Engineer: A histidine on one of the target's loops sits among several binder side chains. The target is a clan AA aspartic protease from the TACK group, possibly just one domain, and the binder is a 79-residue minibinder.

Target sequence: MPVRVRVKIKSLKGFKVGETIETNSLLNTGYIGTSPEIIIPIKLAENLGLWPPPNDIVESVYDTAGGPIRFYTIKHGSTIQLVEEDTESGELPVDVVISPIEREVLLSDFVIGELGIIILNAYKGLWKLNNDPQEKIRYSKSPELW

Starting binder: NEKLIRAILRFLSRQLKFLIRLIYAASDIAKKEGSEAARRLANEAYEIYKVVWDLYFAIKRKEYEEAYKGRPAYLRKRD

Analyst: That is the target's His76. The binder's second helix lies against it, the first helix reaches the target's Leu12, and the tail loop runs along a target strand. Every structure and binding effect here is inferred by computation rather than observed.

Engineer: Say what Y24V with K50A does to the interaction with the target.

Analyst: It is predicted to tighten it. In the first helix, Tyr24 lies against the target's Lys10, Leu12 and Gly18 and hydrogen-bonds to Thr79; valine keeps only Gly18. In the second, Ala50 meets His76 as lysine did. The binder's Ile20 gains Leu12 and Glu91, while its Ile23 loses Leu12. Smaller side chains may let the helices settle, but neither change can be credited alone. Both carry forward into the best design so far.

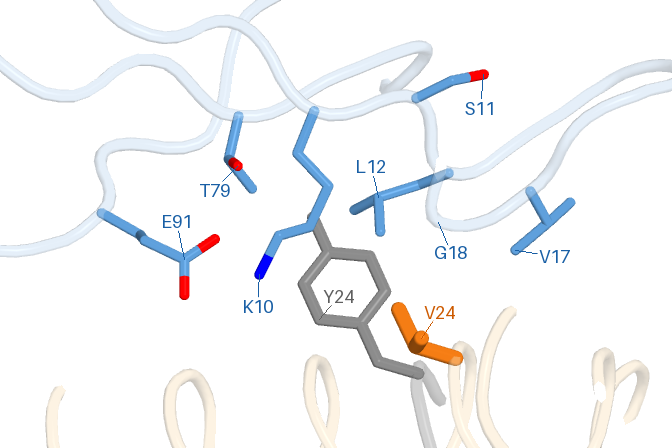
Y24V near the target's Lys10, Leu12, Gly18 and Thr79, with the old side chain gray, the new one orange and target residues blue. Here and below, any dashes link polar atoms that lie close in one sampled model; some don't hold up in repeat predictions, and the text doesn't count them.

Engineer: Does L16A do anything to binding at all?

Analyst: Yes, it is predicted to weaken it. Leu16, in the first helix, only grazes the target's Pro93, and alanine has no lasting contact. The binder's Tyr46, Trp53 and Tyr68 also lose contacts, though its Tyr74 gains Asn28. Leucine may therefore help support the surrounding interface, and it stays.

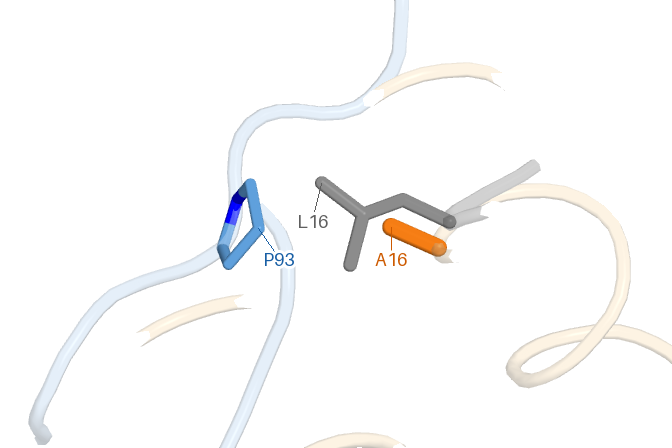
L16A beside the target's Pro93.

Engineer: Characterise the binding outcome of I20H with D79Q.

Analyst: Greatly impaired binding is predicted, with no reliable placement on the target. Ile20 rests against the target's Leu12, Thr79 and Glu91, whereas Asp79, at the binder's tip, has no stable contact. A polar ring replacing isoleucine is the likelier cause, though the pair doesn't isolate it.

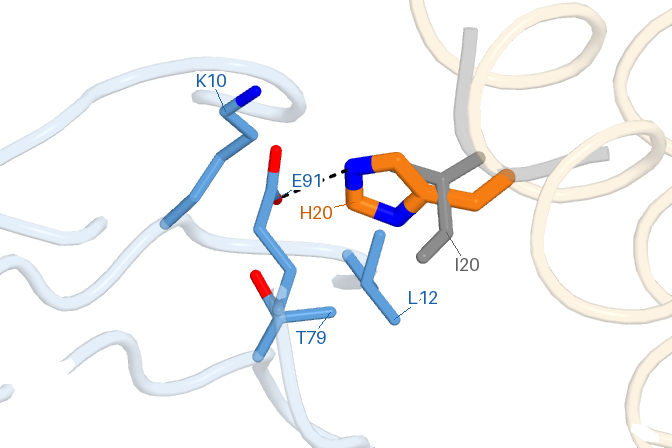
I20H among the target's Lys10, Leu12, Thr79 and Glu91.

Engineer: What does K77H do to the interaction?

Analyst: Nothing notable; the modelled interaction holds. This tail lysine leans on the target's Tyr62. Histidine keeps that and adds Thr34 and a hydrogen bond to Ser60, without evident benefit, so lysine stays.

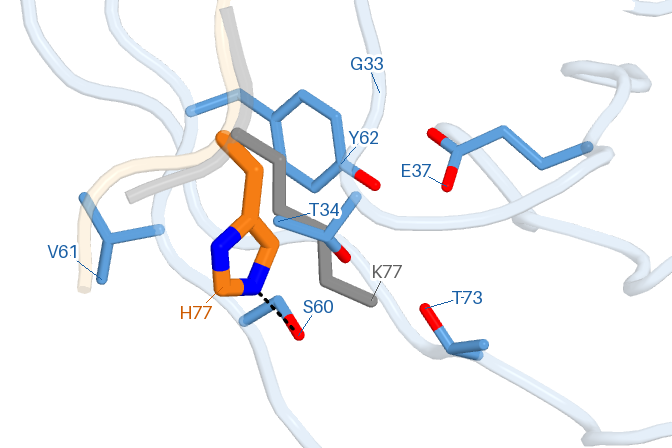
K77H near the target's Thr34, Ser60 and Tyr62.

Engineer: Do Y64T and L75F together affect binding?

Analyst: Yes, they are expected to weaken it. Tyr64, in the second helix, lies against the target's Phe110 and hydrogen-bonds to Glu114; the shorter threonine only brushes Phe110. In the tail, Phe75 keeps leucine's backbone bonds to Gly30 and Ile32 and its contacts with Tyr31, Tyr62 and Thr64, adding Ile39 and Phe71. Losing tyrosine may outweigh those gains, or phenylalanine may crowd its site.

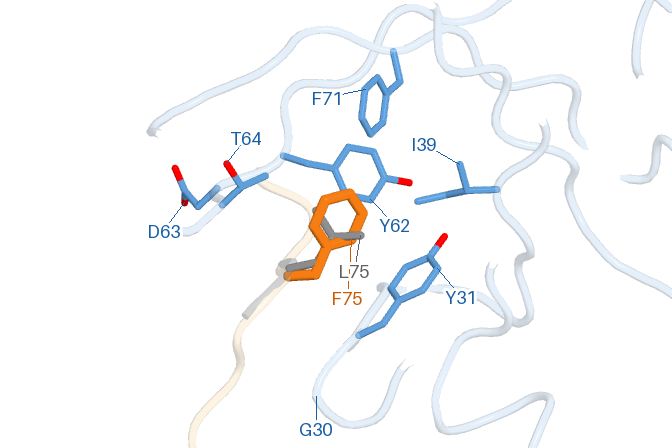
L75F among the target's Tyr31, Ile39, Tyr62, Thr64 and Phe71.

Engineer: Characterise the outcome of Y46E with K60N.

Analyst: Severely impaired binding is predicted, and the binder's position becomes uncertain. Both sit in the second helix. Tyr46 fits against the target's Leu12, Lys13 and His76 and hydrogen-bonds to the backbone of Lys75 and His76. Lys60 touches Phe110 and forms a salt bridge with Glu114. The variant removes both an aromatic ring and a positive charge, and either could matter.

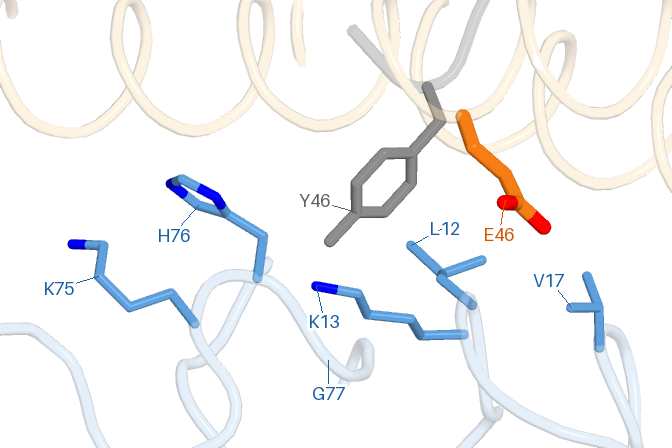
Y46E, laid onto the earlier design's pose, near the target's Leu12, Lys13, Lys75 and His76.

Engineer: Say what I20L does to the interaction.

Analyst: It loosens the predicted interaction greatly. Leucine meets the same target residues as isoleucine, Leu12, Thr79 and Glu91, so the contacts don't explain the drop. The two differ in where they branch, which suggests that exact shape matters here.

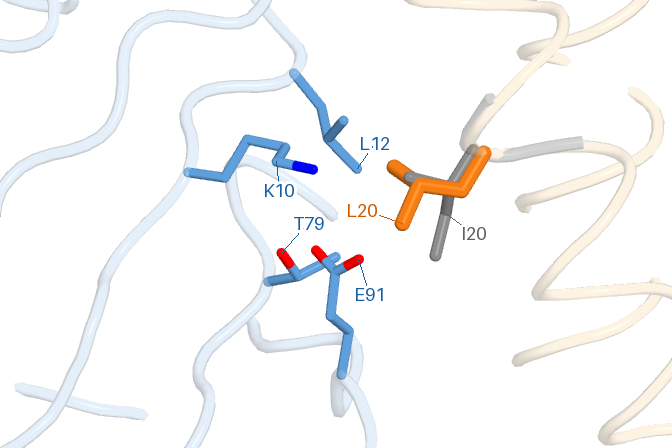
I20L beside the target's Leu12, Thr79 and Glu91.

Engineer: Does I20F do anything to binding?

Analyst: Yes, it sharply weakens predicted binding, leaving no trustworthy arrangement of the complex. Histidine, leucine and phenylalanine all lack isoleucine's branch next to the backbone. The spot by the target's Leu12 and Thr79 seems to need that shape as well as hydrophobicity.

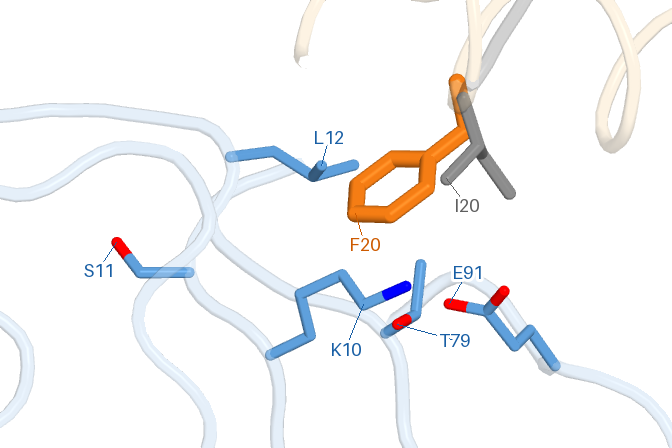
I20F, laid onto the earlier design's pose, near the target's Lys10, Leu12, Thr79 and Glu91.

Engineer: How would you characterise P72L?

Analyst: Impaired binding, as modelled. Proline and leucine both just skim the target's Ile32, but the binder's Tyr68 loses Ile32, and its Trp53 trades Leu92 for His76. Proline restricts the backbone, so it may help set the tail's path.

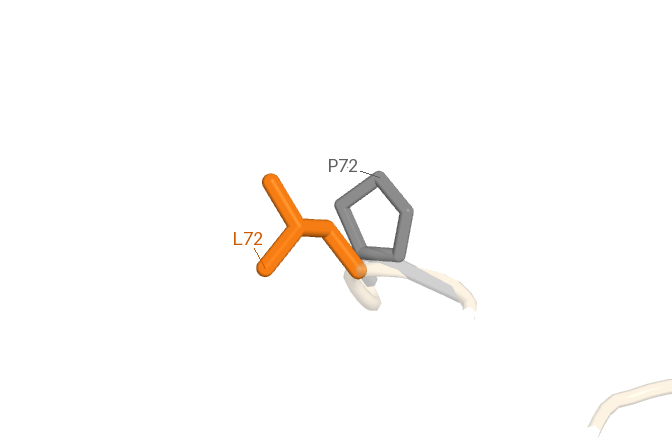
Close-up of P72L, with no target residue near enough to be drawn.

Engineer: What does Y68N do to the interaction?

Analyst: Little; it is predicted to hold. Tyr68, late in the second helix, rests on the target's Ile32 and Asp109, which asparagine scarcely reaches. The binder's Arg71 gains a salt bridge to Asp109, possibly compensating. Tyrosine stays.

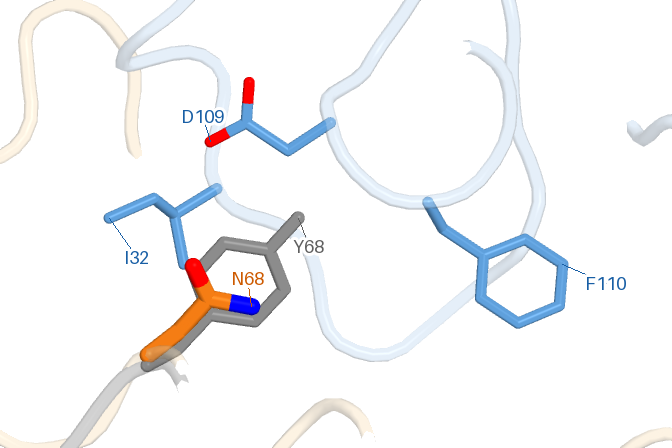
Y68N near the target's Ile32, Asp109 and Phe110.

Engineer: Does F57D affect binding at all?

Analyst: Yes, it weakens computed binding greatly. Phe57, in the second helix, covers the target's Ser35, Pro36 and Phe110; aspartate retains only Pro36. A small charged group probably leaves this largely nonpolar patch uncovered and is costly to shield from water.

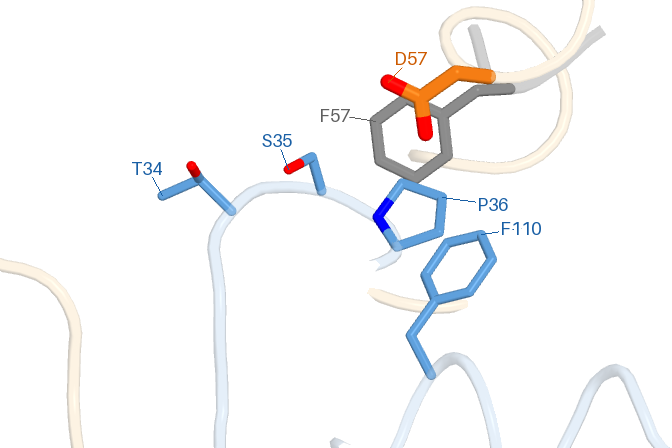
F57D beside the target's Ser35, Pro36 and Phe110.

Engineer: Characterise the outcome of Y46K.

Analyst: Heavily impaired binding is predicted. Lysine only brushes the target's Leu12 and Val17, losing tyrosine's snug fit and its hydrogen bonds to the backbone of Lys75 and His76. The variant with glutamate here also fares very poorly, so the likely need is for the ring and hydroxyl, which neither charge replaces.

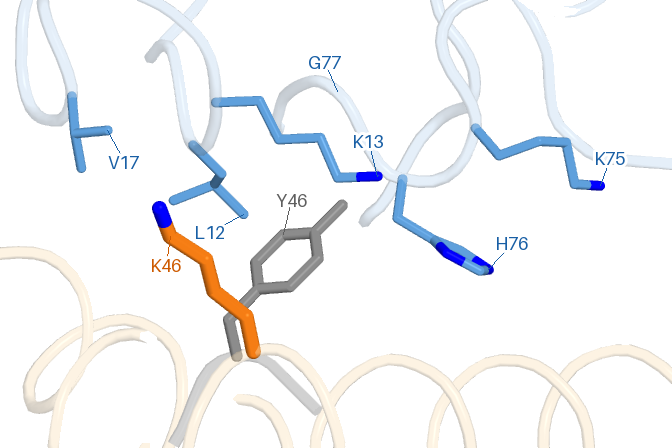
Y46K near the target's Leu12, Val17, Lys75 and His76.

Engineer: Say what R76A does to the interaction.

Analyst: Nothing notable is predicted. This tail residue hydrogen-bonds to the target's Asp63 backbone to backbone, which alanine does equally well. Arginine stays, though its side chain appears dispensable.

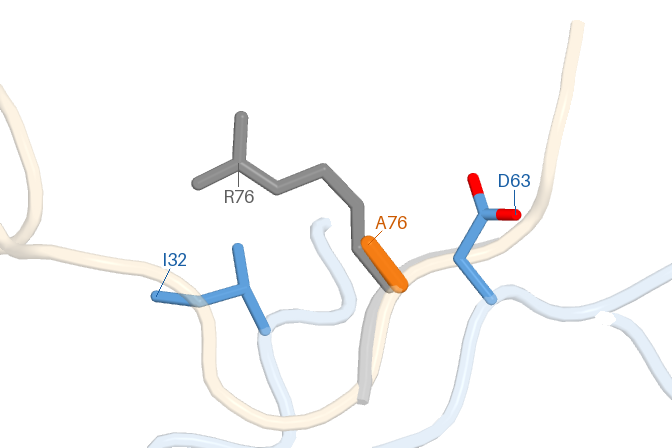
R76A near the target's Ile32 and Asp63.

Engineer: Does D54E do anything to binding?

Analyst: Not really, it's neutral in the predictions. Asp54, in the second helix, hydrogen-bonds to the target's His76. The longer glutamate keeps that bond, leans on the ring and adds a salt bridge to Lys75. However, the binder's Ile20, Tyr46 and Trp53 each lose a contact, so gains and losses may cancel. Aspartate stays.

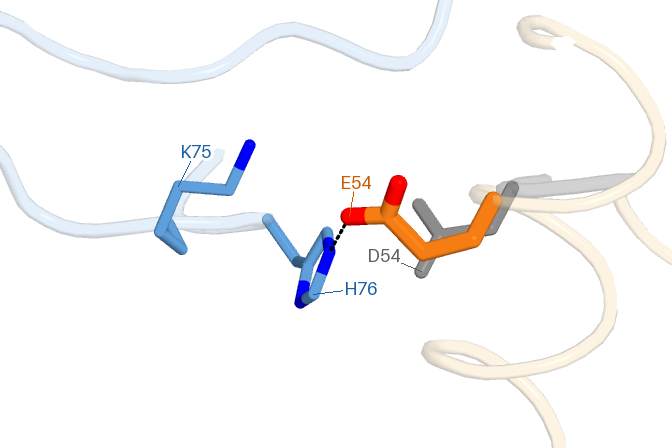
D54E beside the target's Lys75 and His76.

Engineer: Characterise the binding outcome of W53F.

Analyst: Improved binding is predicted. Trp53, in the second helix, contacts the target's Pro36, Leu92 and Pro93. Phenylalanine gives up Leu92 but adds His76, Val94 and Asp95. The binder's Phe57 exchanges Ser35 for Leu92 and Pro93, and its Tyr49 reaches His76. The smaller ring seems to let these aromatics fit the surface together. W53F joins the best design so far.

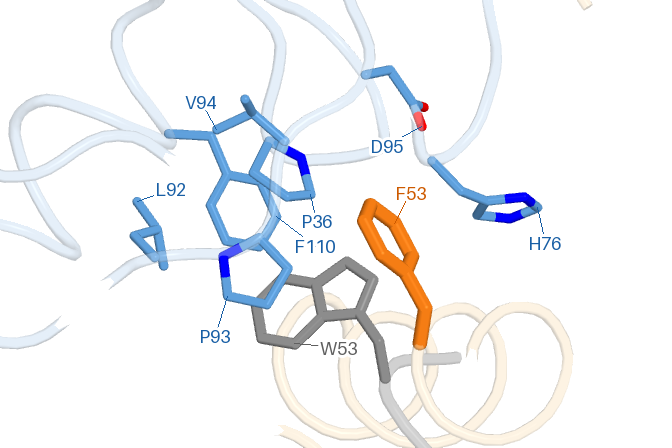
W53F among the target's Pro36, His76, Leu92, Pro93, Val94 and Asp95.

Engineer: What does K31D do to the interaction?

Analyst: The modelled interaction holds. Neither side chain at this first-helix position keeps contact with the target, which probably explains why reversing the charge matters so little. Lysine stays.

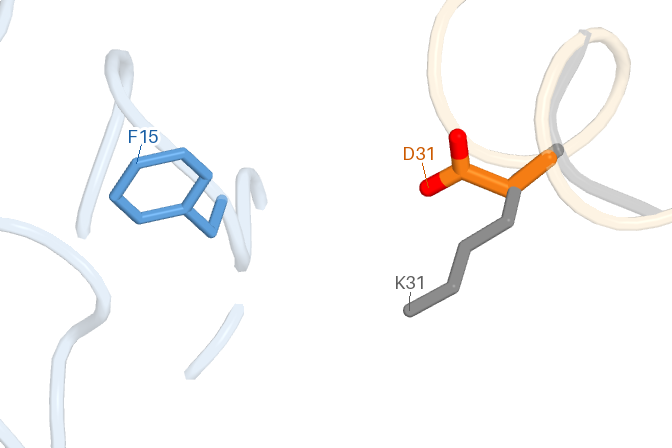
K31D with the target's Phe15.

Engineer: Do F18V and L55A together do anything to binding?

Analyst: Not really, the pair is predicted to be neutral. These positions, one in each helix, make no lasting target contact before or after. That says little about the binder's own stability, and neither change is kept.

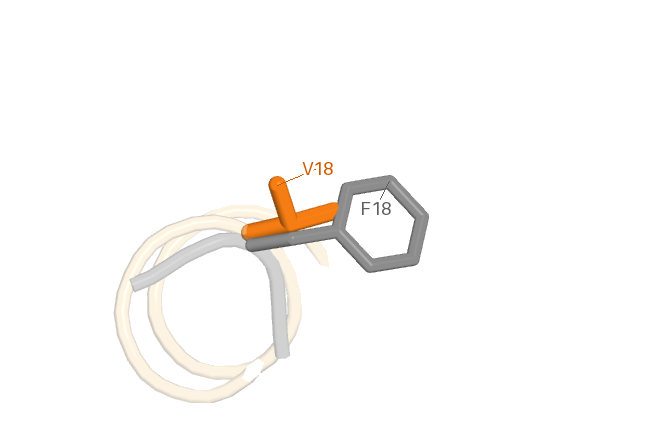
Close-up of F18V, with no target residue near enough to be drawn.

Engineer: Characterise the outcome of R71K.

Analyst: Essentially unchanged binding is expected. Arg71, in the tail, grazes the target's Ile32, and lysine loses even that. The binder's Lys77 loses a salt bridge to Glu37, while its Asp54 and Leu75 gain contacts. The position seems peripheral, and arginine stays.

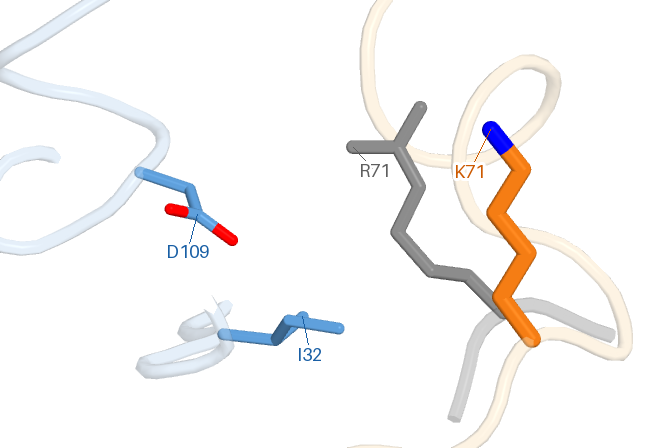
R71K near the target's Ile32 and Asp109.

Engineer: Which design is best overall?

Analyst: The one carrying Y24V, K50A and W53F. It is predicted to bind far better than the start, with a confidently modelled interface.

Final binder: NEKLIRAILRFLSRQLKFLIRLIVAASDIAKKEGSEAARRLANEAYEIYAVVFDLYFAIKRKEYEEAYKGRPAYLRKRD

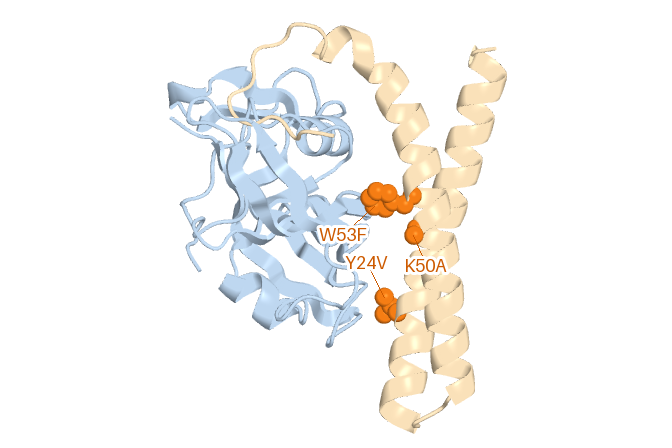
The whole final complex, with the target pale blue, the binder pale orange and side chains that differ from the start as orange spheres.

Engineer: So what does this target want from a binder?

Analyst: The predictions favor isoleucine at binder position 20, against the target's Leu12 and Thr79, and tyrosine at 46, bonded to the backbone of the His76 loop. They favor phenylalanine at 53 and 57, over the patch around Pro36 and Pro93, and smaller residues at 24 and 50, though only as a pair. Leu16 and Pro72 seem to provide support. Lys60 and Tyr64, which engage Glu114, look worth keeping, although neither is changed alone. The tail binds largely through its backbone and tolerates some side-chain changes.

The predictions argue against reshaping position 20, putting charge at 46 or 57, or assuming that extra contacts mean tighter binding.